This target, a bacterial lipoyl-binding domain, poses a mixed chemical problem. Its site sets greasy methionine and leucine side chains among glutamates and a lysine, so a binder must cover nonpolar surface without stranding charged groups away from water.

Target sequence: MPIVAETAGTLWKIIAAPGAAQARDATLVIIESMKMEIPVEAPADGYVVEYRVTEGELVEEGQVLALYIPAD

Starting nanobody: QVQLVESGGGLVQAGGSLRLSCAASGRTDGILLMGWFRQAPGKERESVAAISIRSGGSHYADSVKGRFTISRDNSKNTVYLQMNSLKPEDTAVYYCAAEGAGEDDPDRHEYYWGQGTQVTVSS

Here is the predicted structure of the unmutated complex.
Amino acid sequence: MPIVAETAGTLWKIIAAPGAAQARDATLVIIESMKMEIPVEAPADGYVVEYRVTEGELVEEGQVLALYIPAD
Amino acid sequence: QVQLVESGGGLVQAGGSLRLSCAASGRTDGILLMGWFRQAPGKERESVAAISIRSGGSHYADSVKGRFTISRDNSKNTVYLQMNSLKPEDTAVYYCAAEGAGEDDPDRHEYYWGQGTQVTVSS
């Protein structure tokens, strides 16, 4: 499932390594928006398959950041 | 270019409330986010609150959560900061800011700043 940016900004940090197990609400990446750090959280238990963005990249609201496999 | 004009600052007693306004004009169709920063004397400017113009999603600094509310009126290109339960440590110049797509390069974001409005909270 796609993980999308809910706000525009800069992709500040990638936190969750691809393939690593994540709990629901775990921080996957941080977007810096208006100089605030905004975490993007896992929608369910699962893991990131791949990132579609890199640190330092500008992102738009609605942009796909990652592909995510929920555990169920 | 984008111009931002703040209003609503002033002197208020601790525990009181103020509402700041920031009107955007000029090339406003590219604005993605608006927000407020503040700077107290001798301190660095810090972010206070931000709101997405499209979605209304808002974010707050920890120091103001539960006391301040950012809102928008897209028909007027205006955002508001409702400041309740004010404390002397909220005393600062408050700056409106906007983040949007660059005029010549939509893949770059540009930042715009107002001139600031003074908020003074007395005990």

Numbering runs sequentially along each chain, and mutations are always in the nanobody. Every structure and binding verdict here is computed, not measured. Each trial is compared with the parent sequence, the best design so far. The starting nanobody has no reliable modelled pose.

## Trial 1: CDR2 and CDR3

What happens with isoleucine in place of Gly57 and tyrosine in place of Ala101?

Prediction: The model finds binding more likely, and both mutations stay. A pose emerges in which Tyr101 hydrogen bonds to target Glu60, something alanine's side chain cannot do, while Ile57 grazes target Glu6. Their separate contributions are unknown.

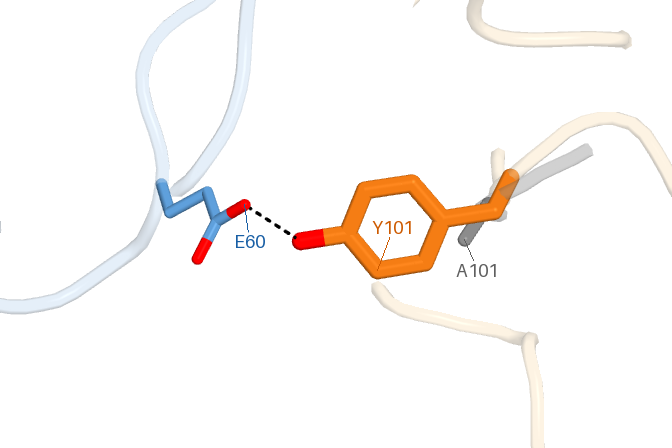
Tyrosine in place of Ala101 near target Glu60, with the old side chain gray, the new one orange and target residues blue. Dashes in these pictures mark polar contacts in a single prediction; the description keeps to bonds found in a majority of the models.

## Trial 2: Positions 57, 109 and 111

How does the nanobody fare with asparagine in place of Ile57, phenylalanine in place of His109 and glutamate in place of Tyr111?

Prediction: It is far less likely to bind, with no dependable pose. His109 had rested against target Gly9 and Leu58, and Tyr111 against target Met34 and Lys35. Glutamate may cover that methionine poorly.

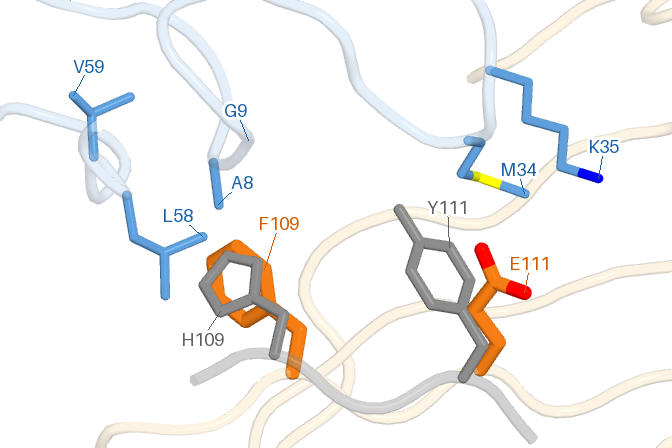
Phenylalanine in place of His109 and glutamate in place of Tyr111, with target Gly9, Met34, Lys35 and Leu58.

## Trial 3: Conservative exchanges

What follows from threonine in place of Ser52, aspartate in place of Glu99 and glutamate in place of Asp107?

Prediction: Binding becomes more likely, and all three carry forward. Thr52 keeps serine's hydrogen bond to target Glu61 and adds packing there and on target Thr7 and Ala8, plausibly through its extra methyl. Asp99 loses a bond to the target's Met34 backbone, and Glu107 makes no lasting contact. Binder Leu32 shifts from target Ala8 to Leu58 and Glu60, and binder Arg54 forms a salt bridge with that glutamate.

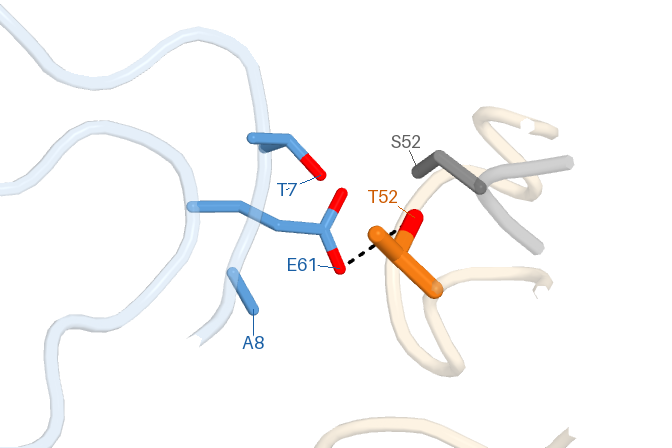
Threonine in place of Ser52, with target Thr7, Ala8 and Glu61.

## Trial 4: Two threonines

What about threonine in place of both Ile53 and Ser55?

Prediction: The model rates this less likely to bind. Position 53 still only brushes target Glu61, while Thr55 keeps serine's hydrogen bonds to it and adds packing. Binder Arg54 trades its salt bridge with target Glu60 for packing on Glu61, a possible cost.

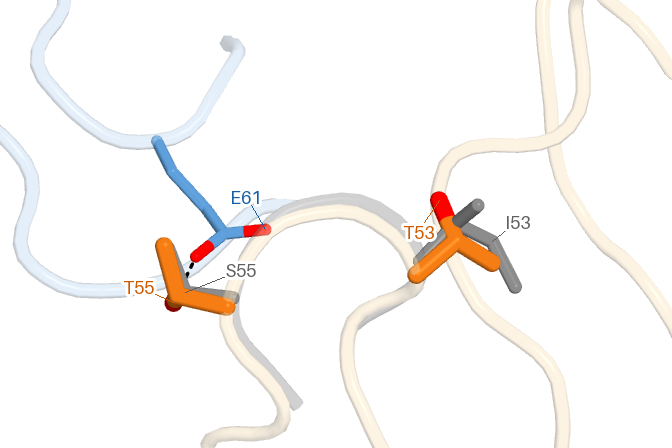
Threonine in place of Ile53 and Ser55, with target Glu61.

## Trial 5: Nonpolar side chains

What comes of leucine in place of Ala50 and methionine in place of Tyr101?

Prediction: The likelihood of binding falls sharply, and no convincing pose remains. Ala50 lay against target Met34, where leucine may not fit. Methionine lacks the ring and hydroxyl with which Tyr101 covered target Leu58 and bonded to Glu60.

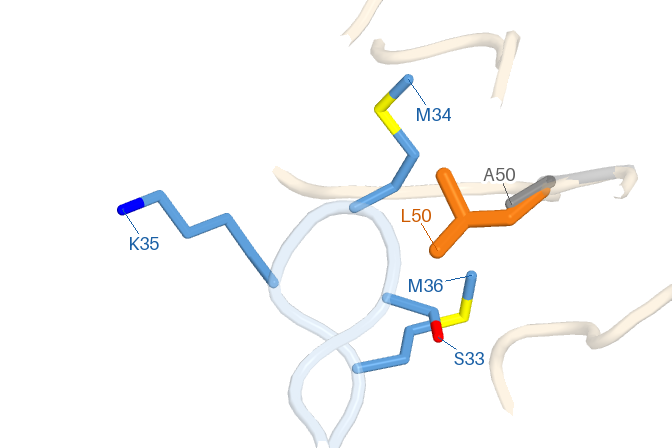
Leucine in place of Ala50, overlaid on the parent pose with target Ser33, Met34, Lys35 and Met36.

## Trial 6: Charge reversals

How does the model respond to arginine in place of Asp105 and lysine in place of Glu110?

Prediction: This variant is more likely to bind and becomes the parent sequence. Neither old residue held a contact, and of the new pair only Arg105 even skims the target, at Leu58. Binder Tyr111 gains packing and a backbone hydrogen bond at target Lys35, though some packing elsewhere is lost. Added positive charge may suit this acidic surface.

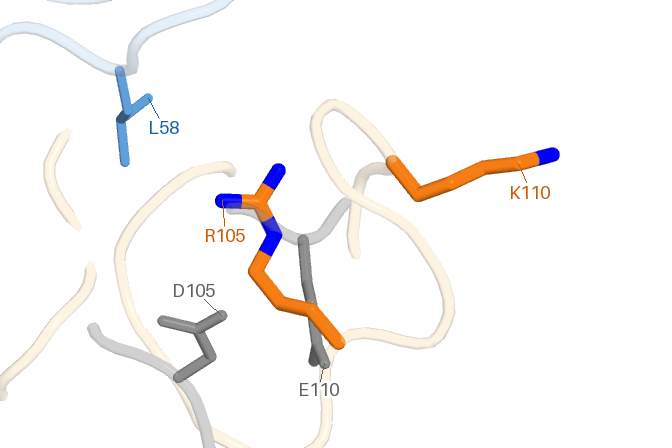
Arginine in place of Asp105 and lysine in place of Glu110, with the old binder overlaid on the new pose near target Leu58.

## Trial 7: Polar side chains

Where do glutamine in place of Asp99, asparagine in place of His109 and aspartate in place of Tyr111 lead?

Prediction: Binding is less likely. Gln99 gains a hydrogen bond to target Thr10, and both it and Asn109 pack against target Leu58. However, Asp111 gives up tyrosine's hold on target Met34 and Lys35, which may outweigh those gains.

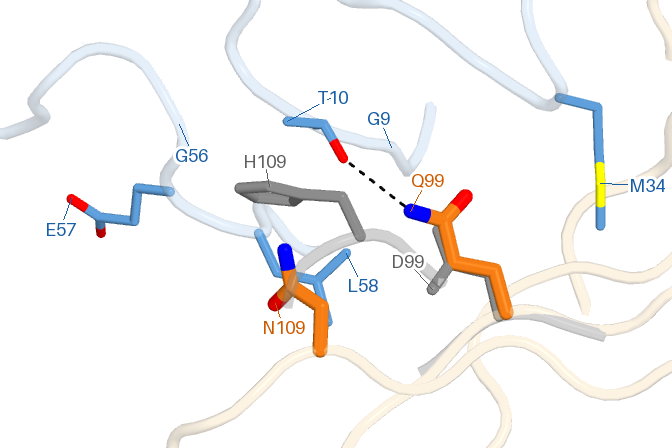
Glutamine in place of Asp99 and asparagine in place of His109, with target Thr10 and Leu58 among their neighbours.

## Trial 8: Positions 103 and 111

What results from arginine in place of Glu103 and phenylalanine in place of Tyr111?

Prediction: The model judges binding much less likely and settles on no pose. Phenylalanine lacks the hydroxyl that presumably bonded to the target's Lys35 backbone. Glu103 had no stable contact, but its charge reversal could also contribute.

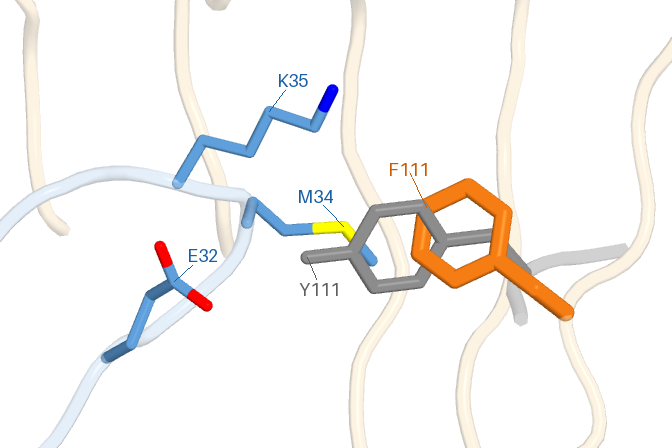
Phenylalanine in place of Tyr111, with target Glu32, Met34 and Lys35.

## Trial 9: Positions 54, 55 and 108

How do tyrosine in place of Arg54, proline in place of Ser55 and serine in place of Arg108 play out?

Prediction: The variant is far less likely to bind, and its placement is uncertain. Arg54 and Ser55 both used their backbones to hydrogen bond with target Glu61. Proline has no backbone NH to donate, a likely problem. Two positive charges also go, though Arg108 only grazed target Gly56.

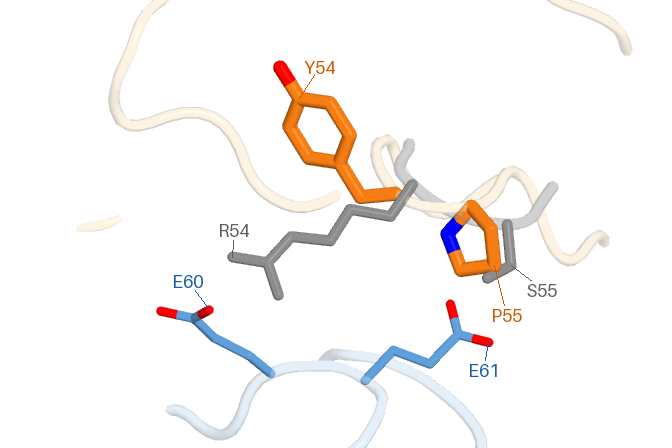
Tyrosine in place of Arg54 and proline in place of Ser55, with target Glu60 and Glu61.

## Trial 10: Across the three loops

What is the effect of aspartate in place of Gly35, glutamine in place of Ile57 and valine in place of Tyr101?

Prediction: Binding looks much less likely, without a credible pose. Gly35 sat beside target Met34, probably an awkward spot for a charge, and valine cannot reproduce tyrosine's bond to target Glu60. Ile57 had only light contacts.

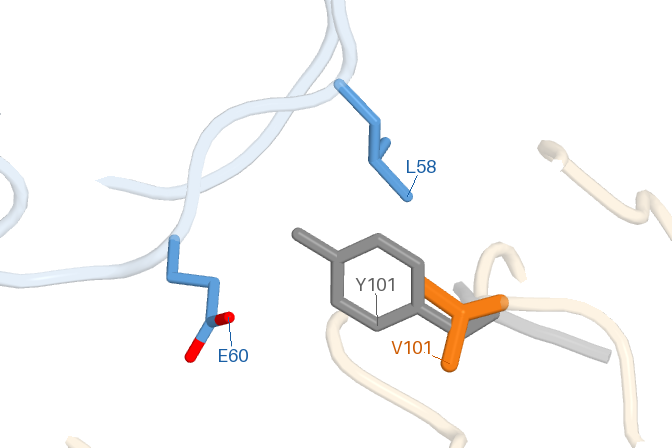
Valine in place of Tyr101, overlaid on the parent pose with target Leu58 and Glu60.

## Trial 11: Two rings

What happens given phenylalanine in place of Leu32 and histidine in place of Tyr101?

Prediction: The chance of binding drops steeply. Both old residues covered target Leu58 and Glu60. Phe32 lies against target Ala8 instead, and His101 touches Glu60 without a hydrogen bond. Neither now covers Leu58, a plausible cause, and binder Tyr111 loses its bond to target Lys35.

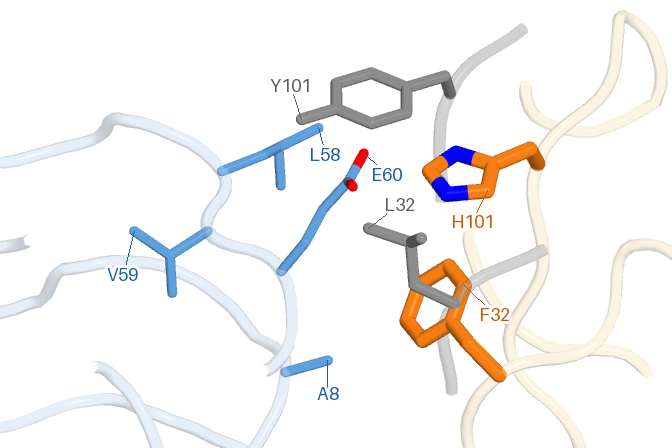
Phenylalanine in place of Leu32 and histidine in place of Tyr101, with target Ala8, Leu58, Val59 and Glu60.

## Trial 12: Positions 59 and 108

What about glycine in place of His59 and leucine in place of Arg108?

Prediction: By the model, binding is far less likely, and no pose is trustworthy. His59 hydrogen bonded to target Thr7 and leaned on target Met36 and Ile38. Glycine has no side chain for either job, probably a greater loss than Arg108's faint contact.

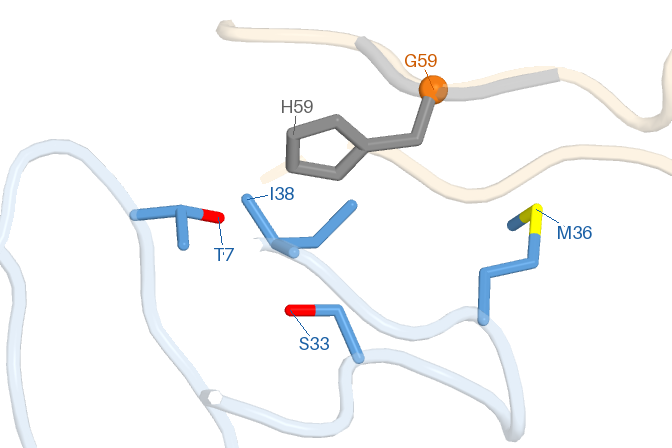
Glycine in place of His59, overlaid on the parent pose with target Thr7, Ser33, Met36 and Ile38.

## Trial 13: Larger side chains

How does the design fare with tyrosine in place of Leu33, aspartate in place of Ala50 and tryptophan in place of Tyr101?

Prediction: It is much less likely to bind and has no reliable pose. Leu33 and Ala50 both nestled against target Met34, where bulk and charge may be unwelcome. Tryptophan also removes tyrosine's hydroxyl from beside target Glu60.

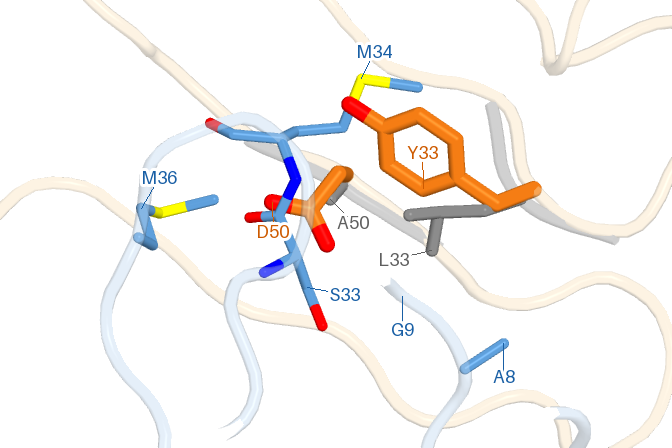
Tyrosine in place of Leu33 and aspartate in place of Ala50, overlaid on the parent pose near target Ser33, Met34 and Met36.

## Trial 14: Two leucines

What follows from leucine in place of both Ala97 and Tyr101?

Prediction: Binding becomes far less likely, with the pose unresolved. Ala97 also touched target Met34, so leucine may crowd it. Leu101 could not hydrogen bond to target Glu60 through its side chain.

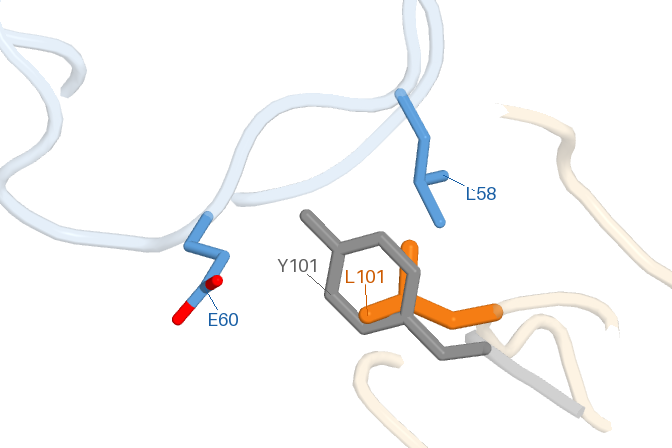
Leucine in place of Tyr101, overlaid on the parent pose with target Leu58 and Glu60.

## Trial 15: CDR1 and CDR3

What comes of phenylalanine in place of Leu32 and alanine in place of both Gly100 and His109?

Prediction: The model finds binding much less likely and offers no firm pose. Leu32 and, lightly, Gly100 met target Leu58, where larger residues may fit badly. His109 had no lasting contact by this stage.

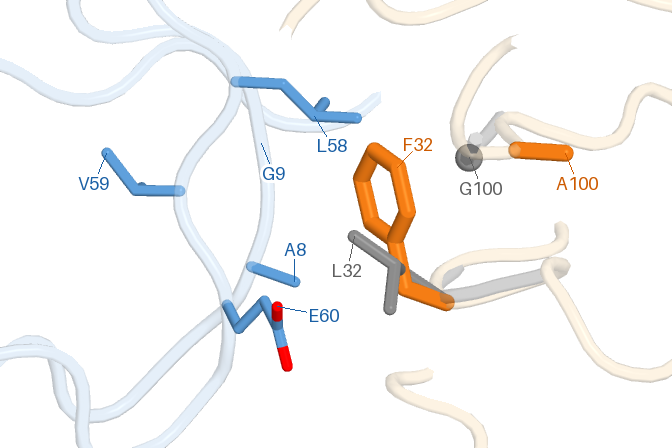
Phenylalanine in place of Leu32 and alanine in place of Gly100, overlaid on the parent pose near target Leu58 and Glu60.

## Trial 16: Positions 55, 106, 108 and 109

What results from methionine in place of Ser55, aspartate in place of Pro106, glutamate in place of Arg108 and asparagine in place of His109?

Prediction: The variant is more likely to bind, and all four are kept. Met55 retains the backbone bond to target Glu61 and swaps serine's side-chain bond for packing. The other three hold no contacts, but binder Arg105 now hydrogen bonds to target Thr10, and binder Lys110 forms a salt bridge with target Glu32. The CDR3 loop may have resettled, though no mutation can be credited alone.

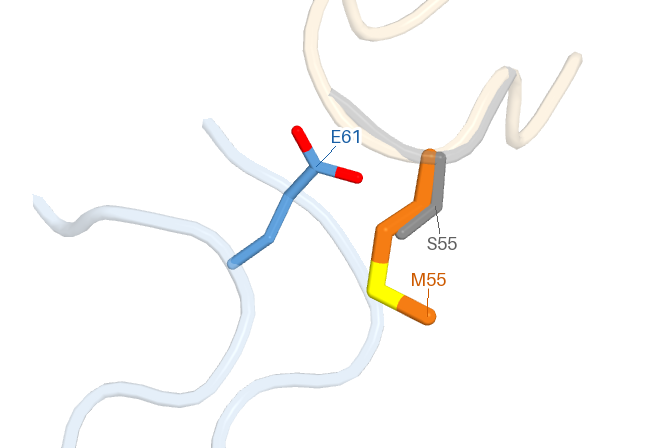
Methionine in place of Ser55, with target Glu61.

## What the predictions favor

Trial 16 gives the best design, predicted to be far more likely to bind than the start, with moderate confidence in its interface.

Final sequence: QVQLVESGGGLVQAGGSLRLSCAASGRTDGILLMGWFRQAPGKERESVAAITIRMGISHYADSVKGRFTISRDNSKNTVYLQMNSLKPEDTAVYYCAADGYGEDRDEENKYYWGQGTQVTVSS

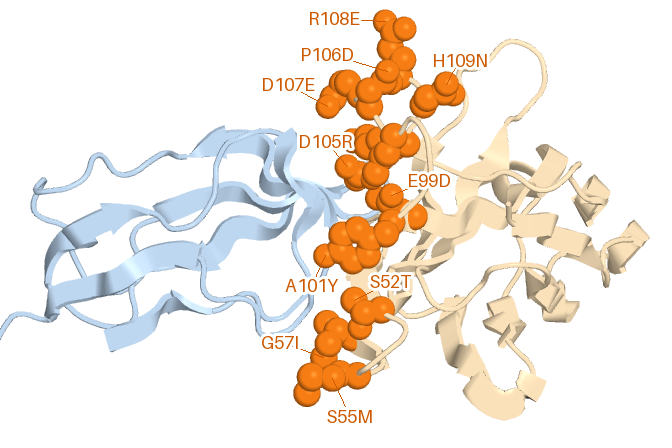
The final complex, with the target pale blue, the binder pale orange and side chains that differ from the start as orange spheres.

The predictions favor enclosing target Met34 with binder Leu33, Phe37, Tyr111 and the small Ala50 and Ala97. Tyr111 also bonds to the target's Lys35 backbone. Target Leu58 and Glu60 suit Leu32 and Tyr101, which offer nonpolar cover and a hydroxyl. Target Glu61 takes hydrogen bonds from Thr52 and the backbone at 54 and 55, while His59 bridges target Thr7, Met36 and Ile38. Binder Arg105 and Lys110 supply a donor for target Thr10 and a positive partner for target Glu32.

Although these mutations were only tried in combination, the predictions argue against bulk or charge at 33, 35, 50 and 97, phenylalanine at 32, proline at 55, glycine at 59, and replacing the tyrosine at 101 or 111.